Biochemist: How does a small helical binder grip a surface where greasy side chains lie among charged groups and exposed backbone, all of which give up water on contact? The target is a SinR family protein from Jiangella, possibly a single domain of it.

Target sequence: MAMMLVSYDAHTPGHSYDHLLDALEGFGAYWHCLDSTWLVETRMSITQVRDSLWLHMHPDDELLVVDVTGAPASWVGFTRECGDWLRDNLDRPGQT

Starting minibinder, 69 residues: PTPEERREIQEYAQRVADEMREAGLGEEAIGFIATAIIRAMNRMTPEQREAYKVRVDALVERYRREAQQ

Structural biologist: It has to cover the nonpolar parts while leaving the polar groups with partners, and this binder brings its second and third helices to the job. Every structure and binding effect I describe comes from computation, not measurement.

Biochemist: What is the expected outcome of the binder swap R39S, relative to the start?

Structural biologist: Likely much improved. Arg39, on binder helix 2, only grazes target His19 and Asp22, whereas serine settles against His19. A small side chain may let the helix seat better. Other contacts shift too: binder Ile33 reaches target Leu55, and binder Glu28 moves from target Arg43 to Met44. This design becomes the baseline, the best so far, on which further swaps are made.

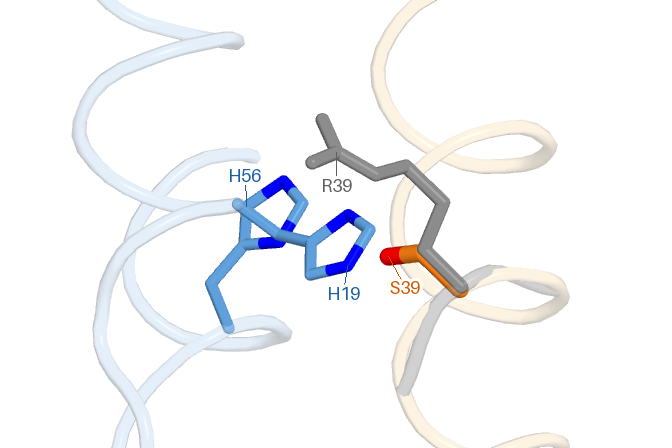
R39S near target His19 and His56, with the old binder laid onto the new pose, the old side chain gray, the new one orange and target residues blue. Only one of the repeated predictions is pictured each time, with dashes for its possible hydrogen bonds; the discussion ignores those that don't recur across predictions.

Biochemist: So if I introduce L59M, does binding go down?

Structural biologist: No, it is predicted to rise sharply. On binder helix 3, both leucine and methionine lie against target Asp51 and Leu55. The new contacts come from binder Tyr63, which gains packing against target Thr47 and Asp51 and a hydrogen bond to the Thr47 backbone. Flexible, unbranched methionine may allow that closer fit. Met59 joins the baseline.

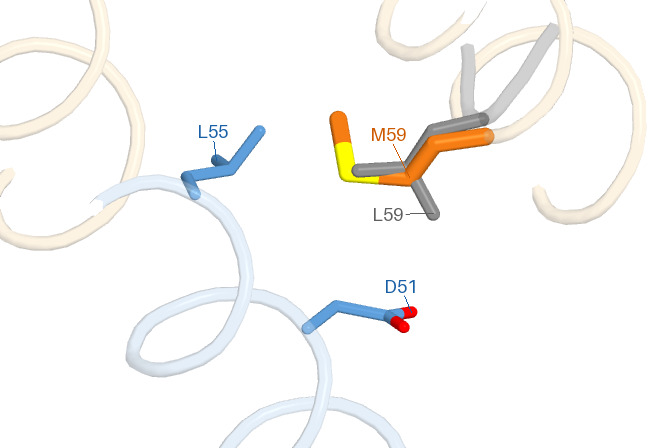
L59M beside target Asp51 and Leu55.

Biochemist: What is the expected affinity change for F32A with A40S?

Structural biologist: An increase. On binder helix 2, Phe32 covers target Gly26, Phe27, Met44 and Ser52, while alanine merely brushes the last two. Ser40 hydrogen-bonds to the backbone of target Leu55, a residue Ala40 hardly reaches, and binder Arg43 gains a salt bridge to target Asp18. The swaps arrive together, so neither gets the credit alone. Both enter the baseline.

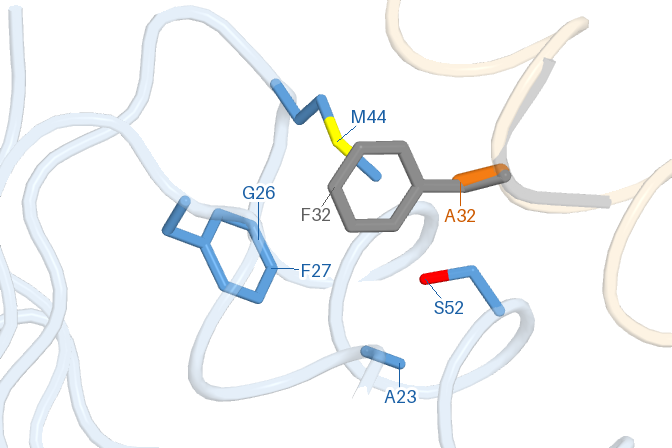
F32A with target Ala23, Gly26, Phe27, Met44 and Ser52.

Biochemist: In brief, what is the expected effect of R43N?

Structural biologist: Essentially none. Binder Arg43, on helix 2, hydrogen-bonds to target Ser16 and His19 and pairs with Asp18; asparagine only skims His19. Perhaps those polar bonds barely repay the cost of displacing water and ordering a long side chain. The baseline stays.

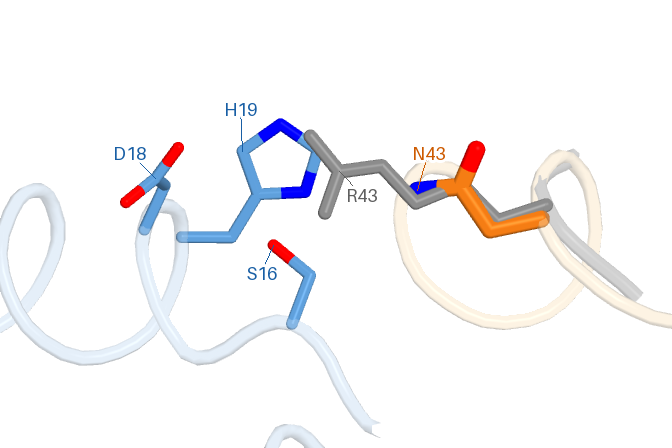
R43N with target Ser16, Asp18 and His19.

Biochemist: How would you describe the impact of S40T?

Structural biologist: Negligible, the predictions say. Threonine keeps a hydroxyl on binder helix 2 and, like serine, bonds to the backbone of target Leu55. The extra methyl seems tolerated without adding anything, so the baseline retains serine.

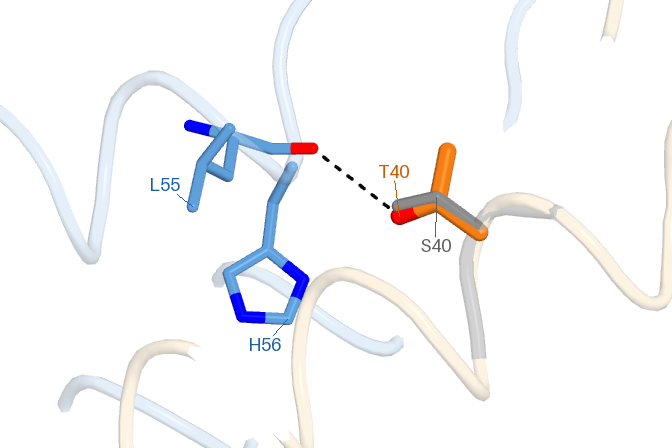
S40T beside target Leu55 and His56.

Biochemist: Would the design bind better or worse after R43E?

Structural biologist: Neither, it is expected to be similar. Glutamate keeps a hydrogen bond to target His19 but gives up Ser16 and Asp18. With positive, neutral and negative residues faring alike, charge at binder position 43 appears unimportant. Arginine remains.

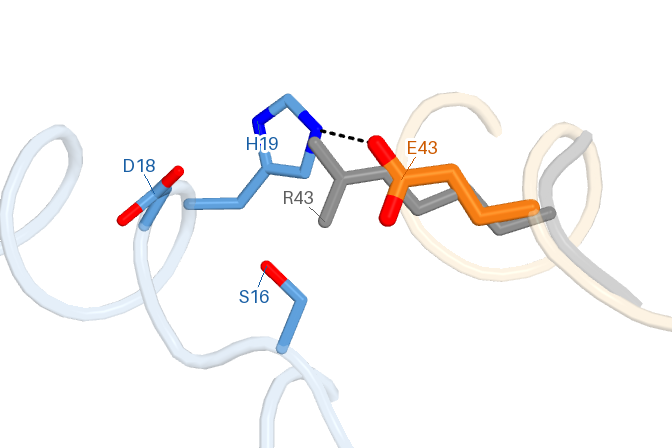
R43E with target Ser16, Asp18 and His19.

Biochemist: Give me the expected outcome of L25Y plus S39Y, relative to the baseline.

Structural biologist: Likely severely impaired. Leu25, in a binder loop, rests against target Gln48, which tyrosine scarcely reaches. Binder Tyr39 still contacts target His19 but lacks serine's hydrogen bond. Binder Glu28 and Tyr63 also lose their bonds to target Thr42 and Thr47, respectively. Trouble with bulk at position 39 would fit the arginine result, though either swap could be responsible. Neither is kept.

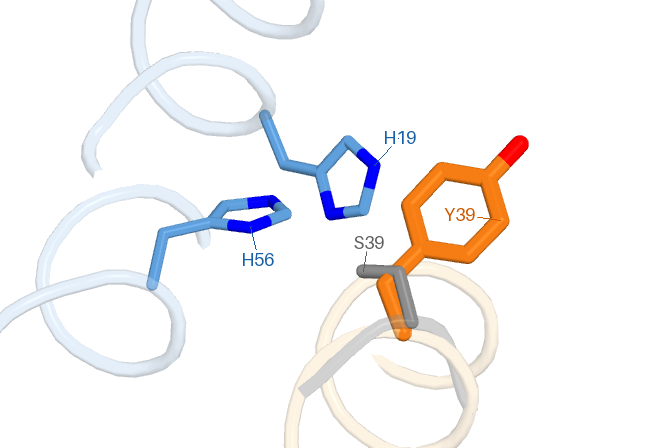
S39Y near target His19 and His56.

Biochemist: If I introduce M59R, does binding go down?

Structural biologist: Yes, predicted binding drops steeply. Binder Met59 lies against target Asp51 and Leu55, but the arginine design cannot be placed reliably, so I have no new contacts to describe. A charged group may be costly to bury beside Leu55, even with an aspartate nearby. Methionine stays.

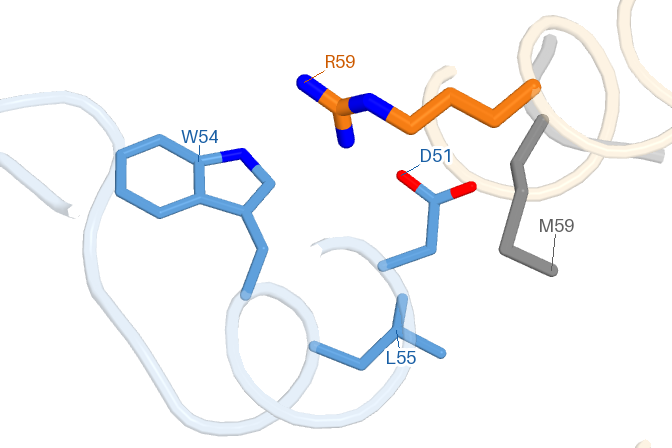
M59R, with the variant laid onto the earlier design's pose, near target Asp51, Trp54 and Leu55.

Biochemist: What affinity change is expected for R55E?

Structural biologist: None to speak of. Arg55, on binder helix 3, hydrogen-bonds to the backbone of target Trp54 and Met57 and leans on Pro59. Glutamate makes no lasting target contact, and binder Tyr63 loses its packing against target Asp51. Those contacts look dispensable in this design. The baseline is unchanged.

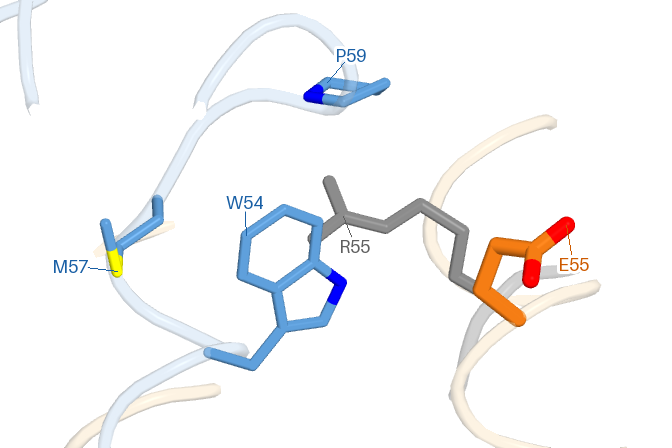
R55E with target Trp54, Met57 and Pro59.

Biochemist: I need a short answer on R55L: what should it do?

Structural biologist: It is expected to diminish binding greatly. Leucine trades arginine's contacts for packing against target Leu55. Binder Arg43 loses target Ser16 and Asp18, and binder Tyr63 again loses packing against target Asp51. Other designs tolerate these losses, so they don't readily explain the result. Possibly leucine's new contact disturbs how the helices sit, while glutamate stays in water. The baseline keeps Arg55.

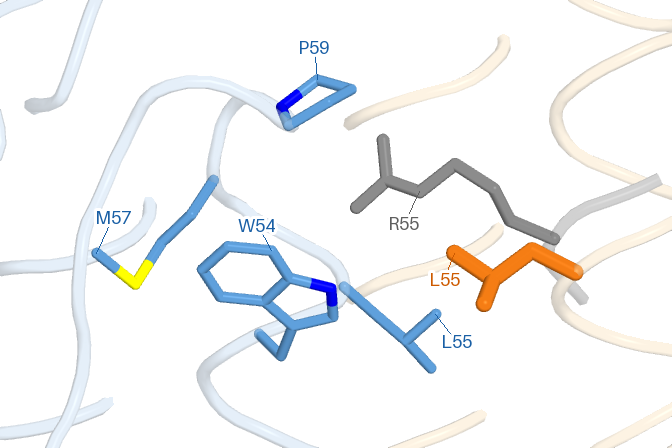
R55L with target Trp54, Leu55, Met57 and Pro59.

Biochemist: How would you describe the impact of A29P?

Structural biologist: Most likely negligible, as modelled. Proline touches target Met44 and Gln48 just as alanine does, although binder Glu28 loses its hydrogen bond to target Thr42. Position 29 is near the beginning of binder helix 2, where proline is generally easier to accommodate. Alanine remains.

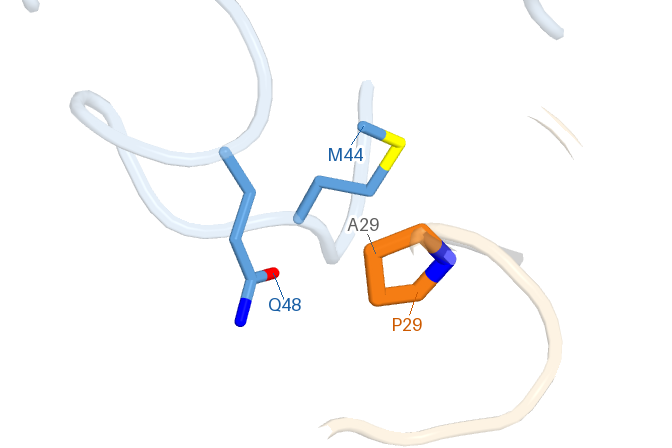
A29P beside target Met44 and Gln48.

Biochemist: Would binding be better or worse after L25E and Y52W together?

Structural biologist: Much worse, by prediction. In the binder loop, Glu25 replaces packing against target Gln48 with a hydrogen bond. On binder helix 3, Trp52 still touches target Leu55 but lacks tyrosine's bond to its backbone, and binder Arg55 loses target Trp54, Met57 and Pro59. The larger ring may disrupt this region, but I cannot separate its effect from the loop swap's. Both are set aside.

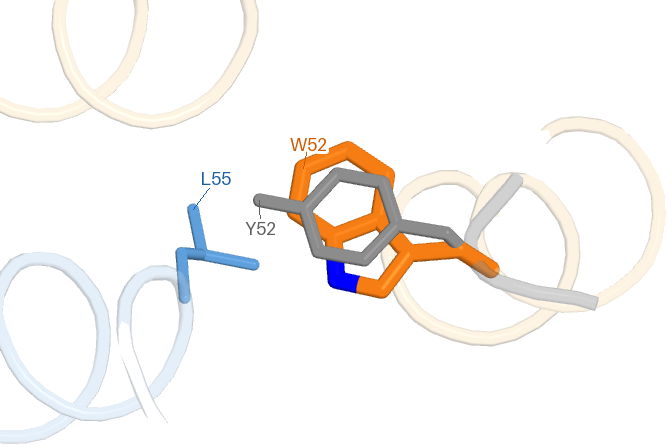
Y52W beside target Leu55.

Biochemist: Report the expected outcome of E28T against the baseline.

Structural biologist: Likely comparable. Glu28, on binder helix 2, hydrogen-bonds to target Thr42 and lies against Met44. Threonine keeps only the Met44 contact, suggesting that the hydrogen bond contributes little. The baseline holds.

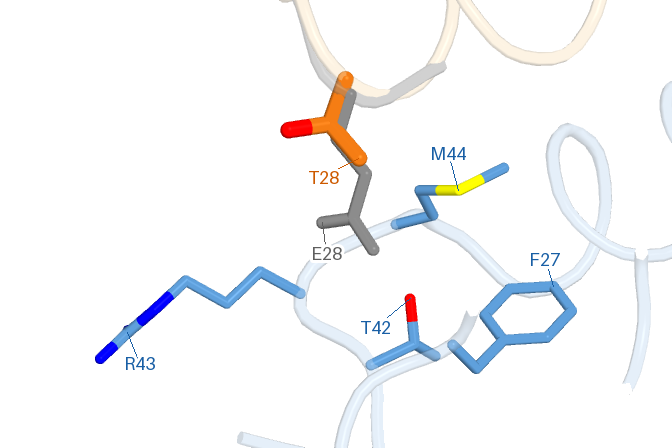
E28T with target Phe27, Thr42, Arg43 and Met44.

Biochemist: And if I introduce L25F, does binding go down?

Structural biologist: Yes, it is predicted to drop. Phenylalanine preserves the loop's contact with target Gln48, but binder Tyr63 loses both its packing there and its bond to the target Thr47 backbone. Binder Glu28 also lets go of target Thr42. The rigid ring may fit this corner less well than leucine, which stays.

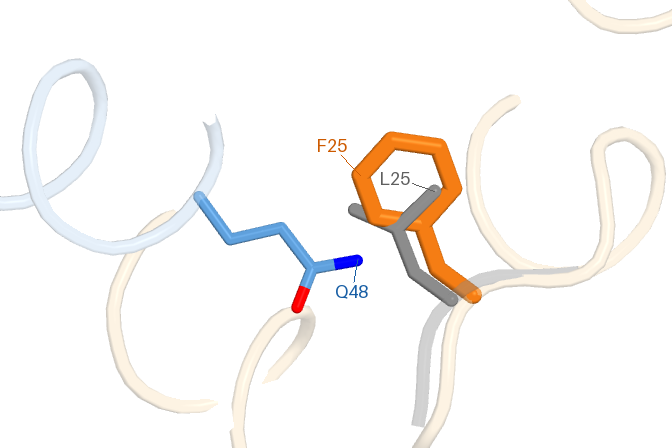
L25F beside target Gln48.

Biochemist: What is the expected affinity change for M59H with R62E?

Structural biologist: A large decrease. On binder helix 3, His59 contacts and hydrogen-bonds to target Asp51 but no longer covers Leu55. Binder Arg62 pairs with target Asp51 while close to the like-charged Arg50; glutamate pairs with Arg50 instead. Losing nonpolar contact with Leu55 may outweigh these attractive-looking polar pairs, though neither swap is isolated. Neither carries forward.

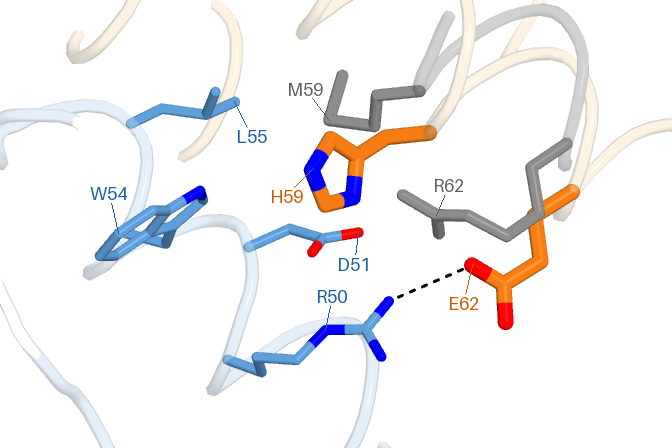
M59H and R62E with target Arg50, Asp51, Trp54 and Leu55.

Biochemist: Briefly, what effect should A29Y have?

Structural biologist: It is expected to weaken binding substantially. Tyrosine retains alanine's contacts with target Met44 and Gln48, but binder Leu25 loses target Gln48, and binder Glu28 loses target Thr42 and Met44. Since compact proline is tolerated, I infer that the large ring pushes its neighbours off the surface. The baseline keeps Ala29.

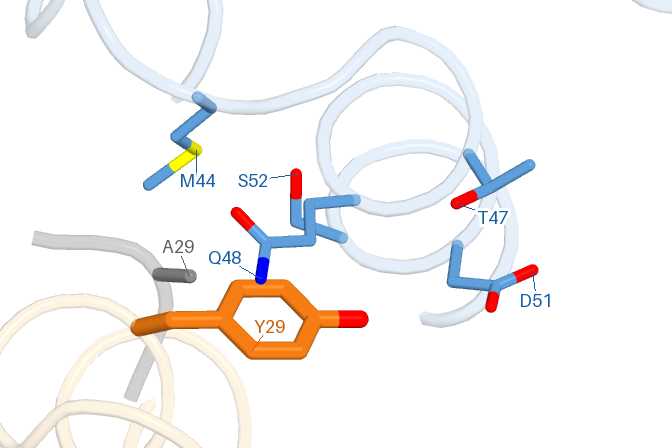
A29Y with target Met44, Thr47, Gln48, Asp51 and Ser52.

Biochemist: Would the design bind better or worse after E28L?

Structural biologist: Neither, computed binding is similar. Like threonine, leucine stays against target Met44 and forgoes the bond to Thr42, so binder position 28 seems to accept quite different side chains. Glutamate remains.

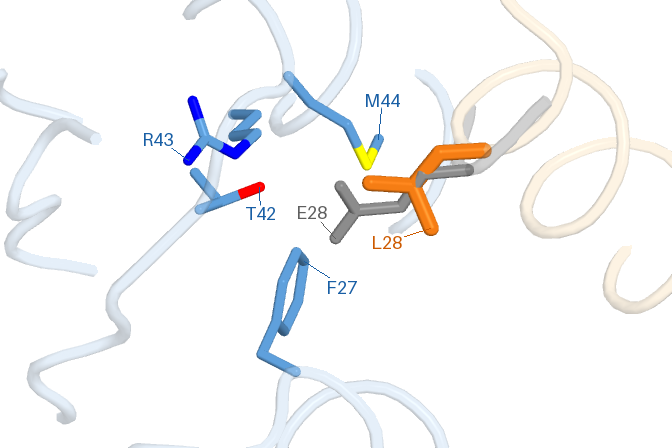
E28L with target Phe27, Thr42, Arg43 and Met44.

Biochemist: Which design ranks highest overall?

Structural biologist: The one carrying F32A, R39S, A40S and L59M. It is predicted to bind far better than the start, with a confidently modelled interface.

Its sequence: PTPEERREIQEYAQRVADEMREAGLGEEAIGAIATAIISSMNRMTPEQREAYKVRVDAMVERYRREAQQ

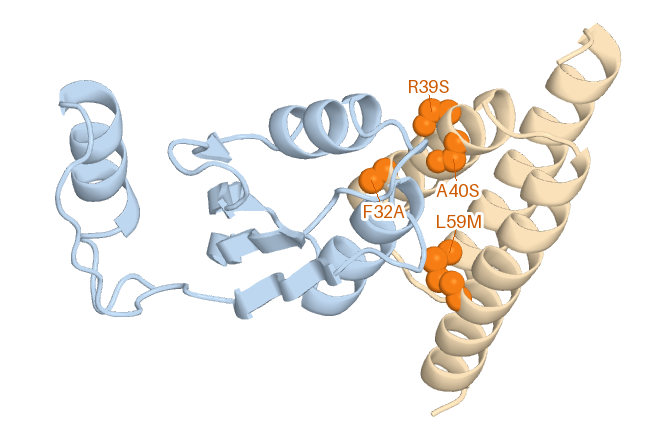
The whole final complex, with the target pale blue, the binder pale orange and side chains that differ from the start as orange spheres.

Biochemist: So what does this target want from a binder?

Structural biologist: The predictions favor nonpolar cover around target Leu55, supplied by binder Ile33, Ala36, Tyr52 and Met59, with hydroxyls at binder positions 40 and 52 bonding to its backbone. The clearest single-swap preferences are flexible, uncharged methionine at 59 and small serine at 39, facing target His19. Around target Met44, Thr47 and Gln48, they favor a compact binder residue at 29 and leucine at 25, alongside binder Tyr63, which also bonds to target Asp51.

There is latitude at binder positions 28 and 43, serine or threonine serves at 40, and the best design manages without a ring at 32. Binder position 55 accepts arginine or glutamate, but leucine fares badly. The predictions also argue against arginine at 59, phenylalanine at 25 and tyrosine at 29, and, judged only as pairs, against L25Y with S39Y, L25E with Y52W, and M59H with R62E. Overall, they seem to favor side chains that let both helices sit snugly over extra charged contacts.